Tuning an antibody Fv against a RelE/StbE family toxin

The target is a bacterial mRNA interferase of the RelE/StbE family, the toxin of a type II toxin-antitoxin system.

Its sequence is: MTASFTLRFRKQYQKLSQEHKTKFDKQLTFLLANLRHPSLRAKKYDETNDIWQARVDDDYRFYFQIDGETYVLLSIIPHPK

The starting antibody Fv is: VH: QVQLVQSGAEVKKPGASVKVSCKASGYSLSRVNIHWVRQAPGQGLEWIGEFETRIRTTNYNEKFKSKATMTVDTSTNTAYMELSSLRSEDTAVYYCASVQFLSPTEIKEYWGQGTLVTVSS VL: DIQMTQSPSSLSASVGDRVTITCSASSSINVAYWYQQKPGKAPKLLIYDTNKLQSGVPSRFSGSGSGTDYTFTISSLQPEDIATYYCQQDTEDPATFGQGTKVEIK

Modelled complex:
């Protein structure tokens, strides 16, 4: 599996603290190896548009589509409590 | 060999349209952002807009929204920009560039050689 | 629109000199990009995300800054560095470039 990043995702990533950038980078390595990695808690978020949600930590989630062998990273945003 | 090859120079009269092509080889445009930038003779760089091919969205500089139309044909691996209602101030070299995001922090960027569009009566 | 203002507009320096170009944004931006353009050629990306060198770019080129103030440096000017240099922001649409700095050898 490979990854592709939207401009929206890149701009949101740039605004993250270094701590959250590091946490996401680790989660990305898990995603690329195994969608079912327990730390990701990956699930279908929007069935109509085939958007998945995965966890960065308690504070942040990221969203992606699966297109063949590519994960398309769409956004990374805070998770409301 | 990775490259972007643009169509040749064009001479147009005011009011005409032109369509500039930008063909990628050695990689697929389906995974990249395409940017268009112009440079009038002796002037600096001006961003026209971008096409995010993966999600097929466009983002135009407001200055160019009614003048430029950007498209990508993934079956021919070619990006296009059409300029309408040409005026003499549209005389410039037009560049396409492709940007690939290798990670959230690593990019790879390739530029076409430029296409001179001259608008004169 | 965020306006990018470069200083100086042009400079002339000797081979081996340290060259510094500044770029001031009209409002805060996240990162700056730096391009080199030689006559008759397309721009070439040298520095992205303020301080990261593009692959294949010599280590004499560097960038720094934050907020509204960004700096591009050539630590030891070489003859092949004769070009016009542009800063760019893409924090807000439209992406905008500085007006350029022409670098010449004395």
């Amino acid at each position: 599996m490979t990854a592709s990043f939207t401009l929206r995702f890149r701009k949101q990533y740039q605004k993250l603290s270094q701590e959250h950038k590091t946490k996401f980078d680790k989660q990305l390595t898990f995603l690329l190896a195994n969608l079912r990695h327990p730390s990701l808690r990956a699930k279908k978020y929007d069935e109509t548009n085939d958007i998945w949600q995965a966890r960065v930590d308690d504070d942040y989630r990221f969203y992606f589509q699966i297109d063949g062998e590519t994960y398309v990273l769409l956004s990374i945003i805070p998770h409301p409590k | 060999q990775v490259q972007l090859v643009q169509s040749g120079a064009e001479v147009k009269k005011p009011g005409a349209s032109v369509k500039v092509s930008c063909k990628a080889s050695g990689y697929s445009l389906s995974r990249v952002n395409i940017h268009w930038v112009r440079q009038a003779p002796g002037q600096g760089l001006e961003w026209i807009g971008e096409f995010e091919t993966r999600i097929r969205t466009t983002n135009y500089n407001e200055k160019f929204k009614s003048k430029a139309t950007m498209t990508v044909d993934t079956s021919t691996n070619t990006a296009y920009m059409e300029l309408s209602s040409l005026r003499s101030e549209d005389t410039a070299v037009y560049y396409c560039a492709s940007v690939q995001f290798l990670s959230p922090t690593e990019i790879k960027e390739y530029w076409g050689q430029g296409t001179l569009v001259t608008v004169s009566s | 629109d965020i306006q990018m203002t470069q200083s100086p507009s042009s400079l002339s320096a000797s081979v081996g000199d340290r060259v510094t170009i500044t770029c001031s944004a009209s409002s805060s931006i996240n990162v700056a990009y730096w391009y080199q353009q030689k006559p008759g050629k397309a721009p070439k990306l040298l520095i992205y995300d303020t301080n990261k060198l593009q692959s294949g770019v010599p280590s004499r080129f560097s960038g720094s800054g934050s907020g509204t103030d960004y700096t591009f440096t050539i630590s030891s000017l070489q003859p092949e560095d004769i070009a016009t240099y542009y800063c760019q922001q893409d924090t807000e649409d439209p992406a905008t470039f500085g007006q350029g700095t022409k670098v010449e050898i004395k």

The site centres on a helical stretch running from L7 to K15, with the basic side chains R10 and K11 among its residues. Beside it lie F24 in a helix, T6 in a loop, and the strand residues S4, F5, D67, T70, V72 and L74. Numbering is sequential along each chain. Antibody residues are marked heavy-chain or light-chain, and unmarked residues belong to the target.

All structures and binding changes here are computed from modelled interfaces, and none is measured. Each trial is compared with the baseline, the best design so far, which is initially the starting Fv.

The first trial combines light-chain Y33F and T91V, and is expected to hurt. In CDR-L1, the tyrosine donates or accepts a hydrogen bond with R10, while the CDR-L3 threonine only grazes K11. Both substitutions remove a hydroxyl. Losing the bond to R10 is a plausible cost, but the variant has no reliable modelled placement to check this against.

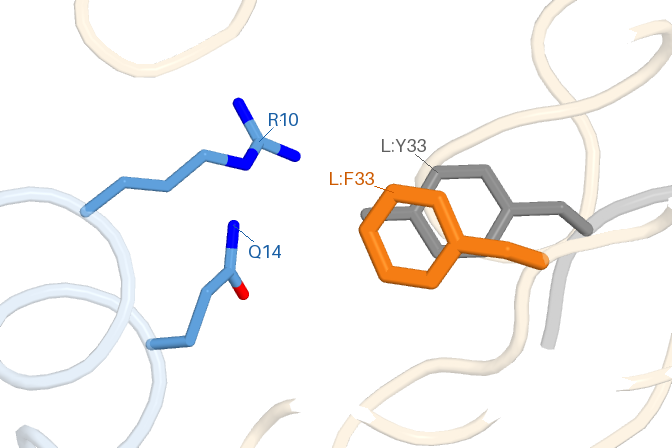
Light-chain Y33F near R10 and Q14, with the old side chain gray, the new one orange and target residues blue. Here and below, any dashes link polar atoms that lie close in one sampled model; the description keeps to bonds found in a majority of the models.

With heavy-chain N33L and light-chain D90Y, the modelled interface improves. The CDR-H1 asparagine hardly reaches L7, whereas leucine rests against it. In CDR-L3, tyrosine keeps the aspartate's backbone hydrogen bond to K11 and adds packing against L7 and K11. Heavy-chain R54 also gains a hydrogen bond to S4. Covering L7 with nonpolar surface from both chains probably helps, though the two contributions cannot be separated. This becomes the baseline.

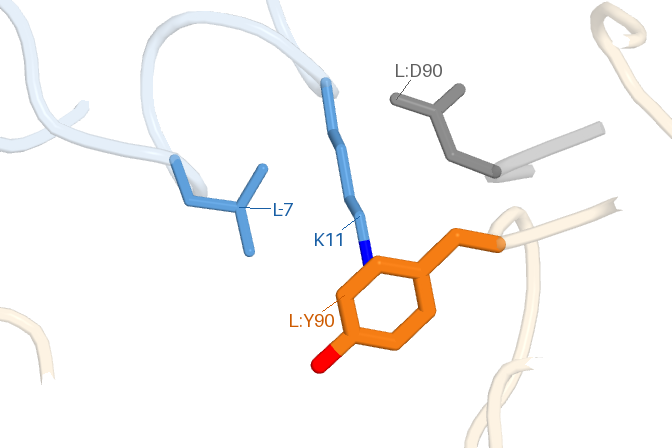
Light-chain D90Y with L7 and K11.

Heavy-chain F101K with light-chain Y33D is predicted to impair binding severely. The CDR-H3 phenylalanine lies against F5, T6, L7 and R10, while the tyrosine now only skims R10 and Q14. The new arrangement is uncertain, but lysine would replace a broad ring with a positive charge beside R10, which seems a poor exchange.

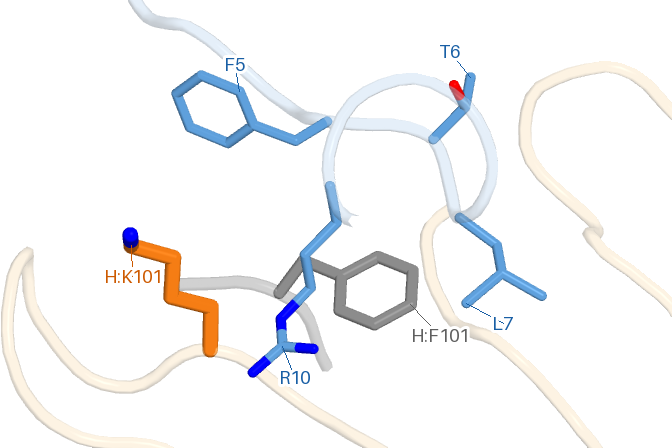
Heavy-chain F101K, laid onto the earlier design's pose, with F5, T6, L7 and R10.

Heavy-chain L102Y with light-chain N30E is predicted to be harmless, though no real gain. In CDR-H3, tyrosine stays as peripheral to F5 as leucine is. The CDR-L1 glutamate makes fuller contact with K15 than the asparagine does, but forms no salt bridge. The baseline stands.

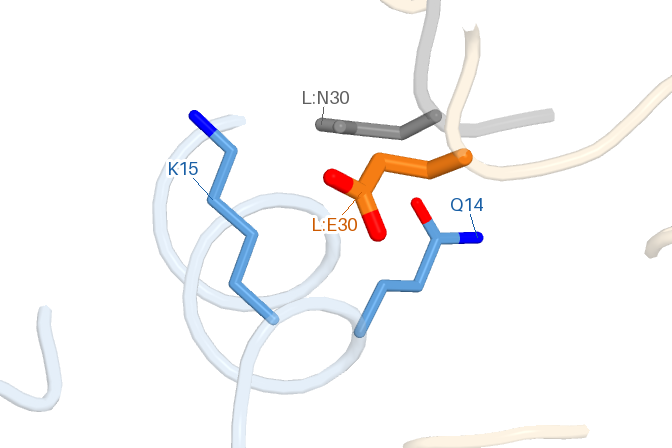
Light-chain N30E beside Q14 and K15.

Heavy-chain E52N and I55H, both in CDR-H2, come out far behind in the prediction. The glutamate sits against T6 and hydrogen bonds to the backbone of L7, and the isoleucine also leans on T6. Asparagine may be too short to reach that backbone, and histidine is more polar than isoleucine. These remain guesses, since the variant cannot be placed with confidence.

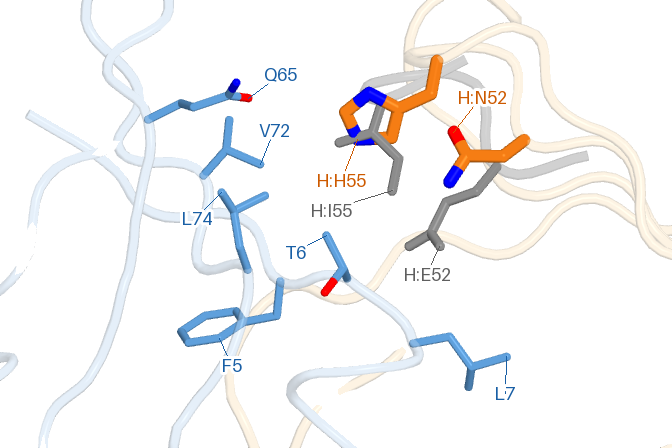
Heavy-chain E52N and I55H among F5, T6, L7, Q65, V72 and L74.

For heavy-chain E52L with L102F, the modelled interface deteriorates sharply, leaving no dependable pose. Leucine's side chain cannot replace the glutamate's hydrogen bond to the L7 backbone. The other position only brushes F5 and has already tolerated an aromatic ring, so losing the glutamate is the likelier cause.

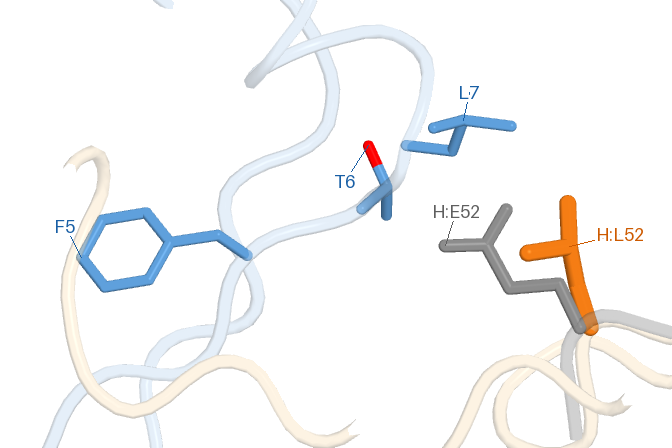
Heavy-chain E52L, laid onto the earlier design's pose, with F5, T6 and L7.

Heavy-chain E52K with light-chain D49G is expected to hurt badly. Lysine cannot accept a hydrogen bond as glutamate does, and it brings positive charge toward a basic helix. Glycine meanwhile removes the CDR-L2 carboxylate that forms a salt bridge with R10 and a hydrogen bond with Q14. The resulting pose is unresolved, and either loss could matter.

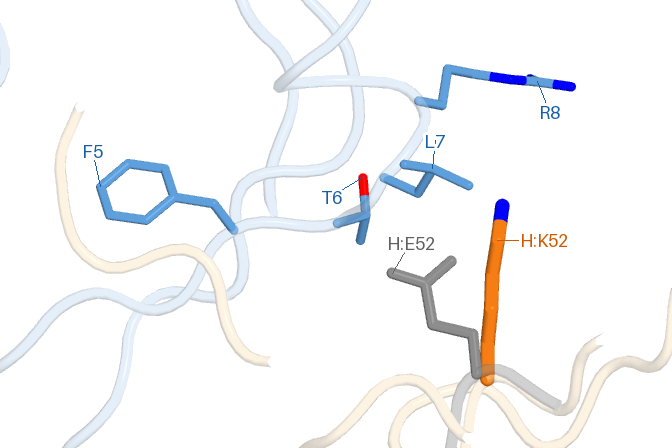
Heavy-chain E52K, laid onto the earlier design's pose, with F5, T6, L7 and R8.

The pairing of heavy-chain L33D and light-chain Y33R is predicted to be very harmful. Aspartate would put a charge where leucine covers L7, and arginine would bring like charge near R10, where the tyrosine makes light contact. Both look unfavourable, although the model offers no trustworthy geometry for them.

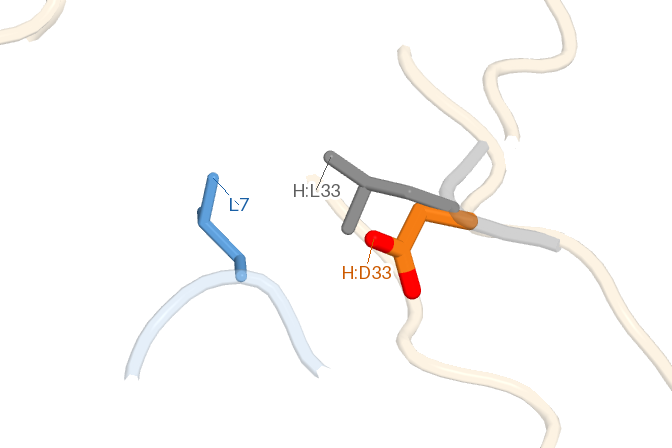
Heavy-chain L33D, laid onto the earlier design's pose, beside L7.

Heavy-chain F101I and P104F fall far behind in the prediction, with no settled binding mode. In the baseline, the phenylalanine spans F5 to R10 and the proline nestles against F5 and Y13. Isoleucine gives up the flat ring, while replacing proline adds bulk and frees the backbone, so CDR-H3 may no longer match this surface.

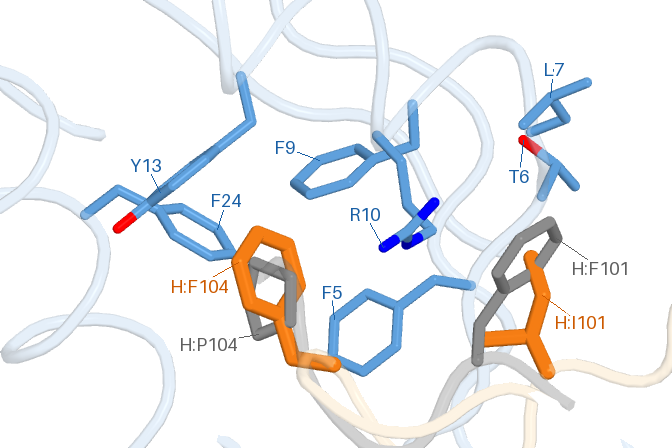
Heavy-chain F101I and P104F with F5, T6, L7, F9, R10, Y13 and F24.

Heavy-chain P104Y with light-chain D49P is predicted to impair binding greatly. A large ring again replaces the compact proline against F5 and Y13, and the light chain loses the aspartate that holds R10 and Q14. Crowding and lost polar contacts are both reasonable explanations, but the variant's position is too uncertain to choose between them.

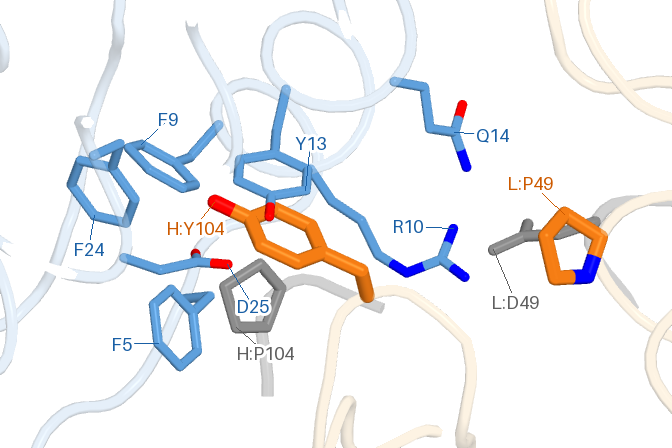
Heavy-chain P104Y and light-chain D49P, laid onto the earlier design's pose, with F5, F9, R10, Y13, Q14, F24 and D25.

Heavy-chain V32T with K108E is expected to help. Neither position, in CDR-H1 and CDR-H3 respectively, touches the target steadily before or after, so contacts do not explain the gain. A more negative antibody may suit this basic site, or the loops may be better supported. Both substitutions enter the baseline.

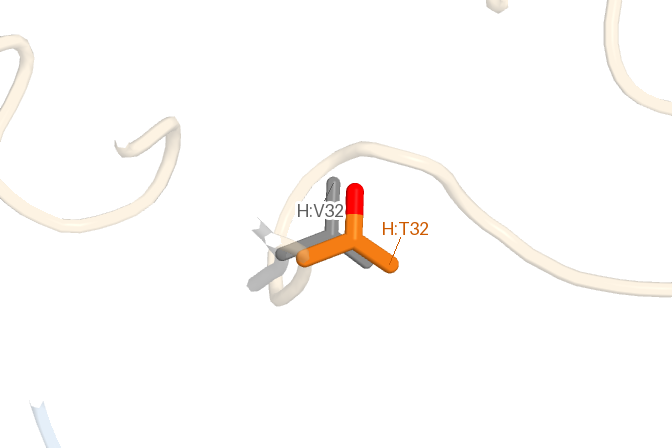
Heavy-chain V32T, with no target residue close enough to be drawn.

With heavy-chain F101L and light-chain D49G, the modelled interface deteriorates. Leucine only grazes F5, T6, L7 and R10, all of which the phenylalanine contacts firmly. Glycine gives up both the salt bridge to R10 and the hydrogen bond to Q14. Light-chain D93 picks up a salt bridge with K11, apparently too little to compensate.

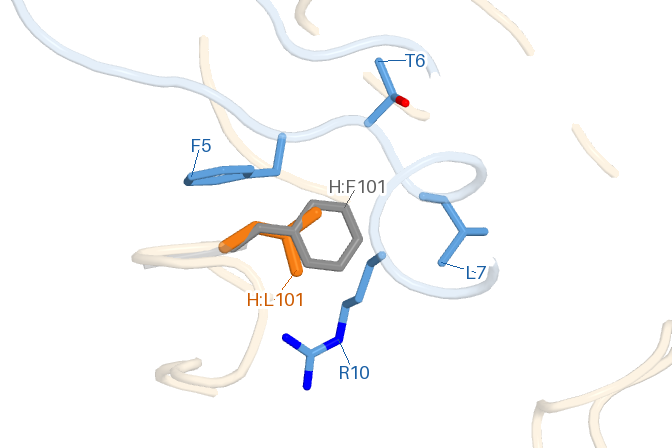
Heavy-chain F101L against F5, T6, L7 and R10.

Heavy-chain F101Y with light-chain Y90D is predicted to be strongly harmful. The new tyrosine keeps contact with F5, L7 and R10 but loses T6. The return to aspartate in the light chain gives up more: the packing against L7 and K11 and the backbone hydrogen bond disappear, leaving glancing contact with K11 and Q14. This suggests that the light-chain tyrosine matters, though the added heavy-chain hydroxyl may share the blame.

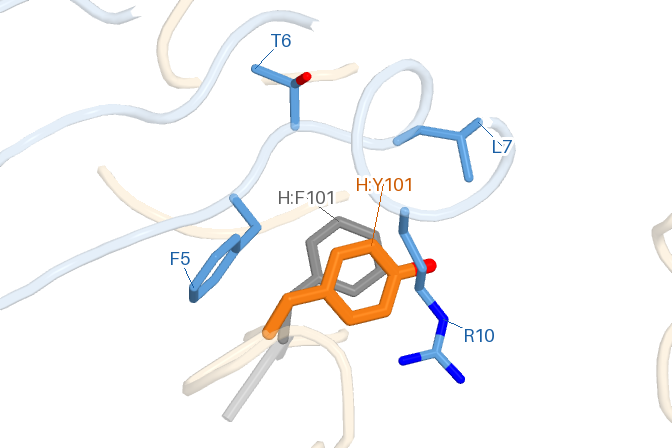
Heavy-chain F101Y against F5, T6, L7 and R10.

Heavy-chain L102R with light-chain T91Q comes out behind in the prediction. Old and new side chains alike make only marginal contact, with F5 and K11 respectively, while light-chain N30 loses its packing against K15. That loss or the added positive charge could be responsible, but the contacts say little.

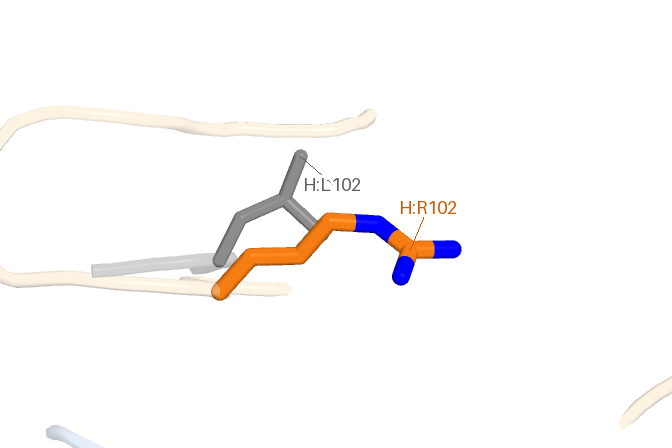
Heavy-chain L102R, with no target residue near enough to be shown.

Heavy-chain F101W and P104M are expected to hurt a great deal. Tryptophan keeps F5 and R10 but loses T6 and L7. Methionine keeps F5 and Y13 but loses F9, which the proline reaches in this baseline. Heavy-chain I55, T105 and I107 also lose their packing against T6, Y13 and R10, respectively. The light chain gains contacts with Q14 and K11, yet the larger side chains seem to unseat the heavy chain.

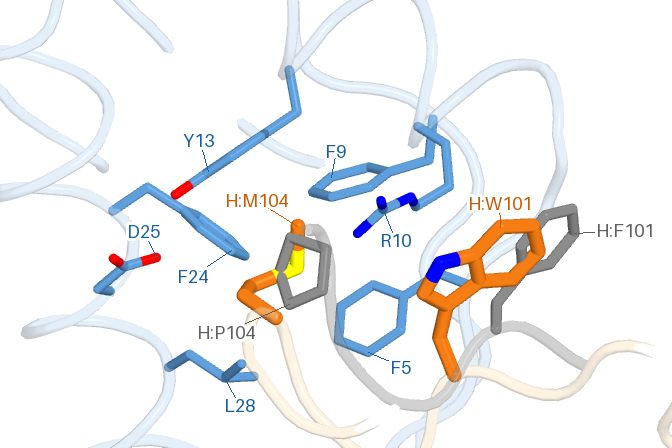
Heavy-chain F101W and P104M with F5, F9, R10, Y13, F24, D25 and L28.

Heavy-chain R31D with light-chain T91D is predicted to improve binding. The CDR-H1 arginine only skims T70, whereas aspartate hydrogen bonds to S4. In CDR-L3, a threonine that scarcely meets K11 becomes an aspartate in a salt bridge with K15, although light-chain N30 loses its packing there. Both new carboxylates find partners, and both make the antibody more negative, so either may contribute. This is the new baseline.

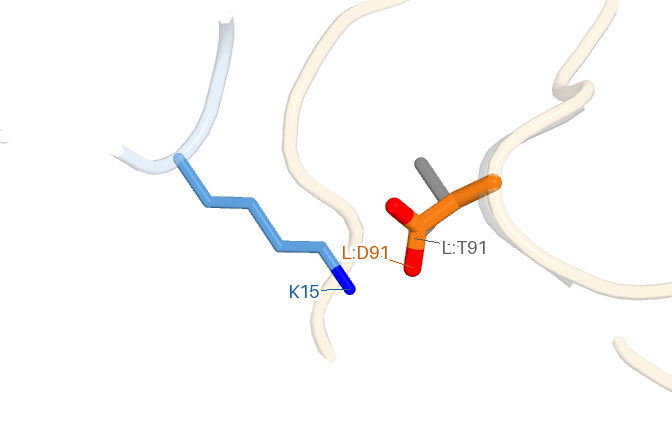
Light-chain T91D beside K15.

Heavy-chain I55E with light-chain Y33L is predicted to impair binding heavily, and yields no credible pose. Glutamate puts a charge where isoleucine lies against T6, and leucine cannot make the tyrosine's hydrogen bond to R10, present again in this baseline. Extra negative charge, it seems, is not enough when existing contacts are sacrificed.

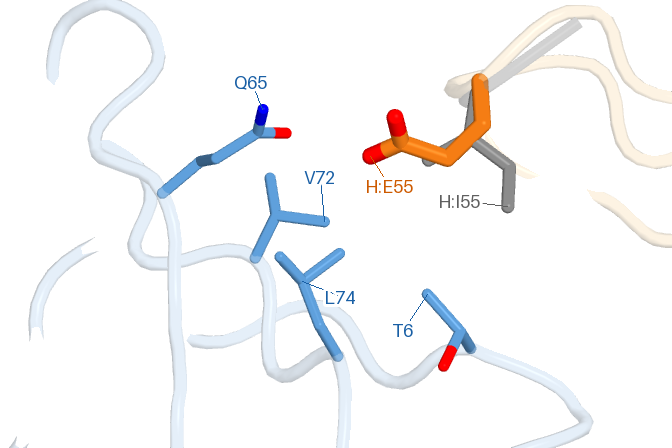
Heavy-chain I55E, laid onto the earlier design's pose, with T6, Q65, V72 and L74.

The best design overall carries heavy-chain R31D, V32T, N33L and K108E with light-chain D90Y and T91D. It comes out far ahead of the start in the prediction, and its interface is modelled with confidence.

Its sequence is: VH: QVQLVQSGAEVKKPGASVKVSCKASGYSLSDTLIHWVRQAPGQGLEWIGEFETRIRTTNYNEKFKSKATMTVDTSTNTAYMELSSLRSEDTAVYYCASVQFLSPTEIEEYWGQGTLVTVSS VL: DIQMTQSPSSLSASVGDRVTITCSASSSINVAYWYQQKPGKAPKLLIYDTNKLQSGVPSRFSGSGSGTDYTFTISSLQPEDIATYYCQQYDEDPATFGQGTKVEIK

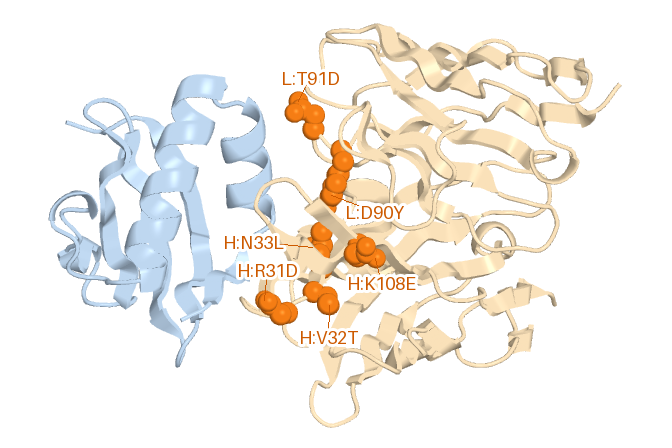
The final complex, with the target pale blue, the antibody pale orange and side chains that differ from the start as orange spheres.

The predictions favour a closely fitted nonpolar centre. Heavy-chain F101 covers F5, T6, L7 and R10, and the compact heavy-chain P104 meets F5, F9 and Y13, supported by heavy-chain T105 at Y13 and I107 at R10. Heavy-chain L33 and light-chain Y90 cover L7, and heavy-chain I55 lies against T6.

Around that centre, the predictions favour polar side chains with specific partners. Carboxylates suit heavy-chain E52 at the L7 backbone, heavy-chain D31 at S4, light-chain D49 at R10 and Q14, and light-chain D91 at K15. Light-chain Y33 offers a hydroxyl to R10, and heavy-chain R54 pairs with the acidic D67.

The changes to avoid are resizing heavy-chain F101 or P104, removing heavy-chain E52 or light-chain D49 or Y33, putting charge into the nonpolar contacts, and adding positive charge near the basic helix. Because every trial changes two residues together, these preferences are inferences from the pattern of predictions.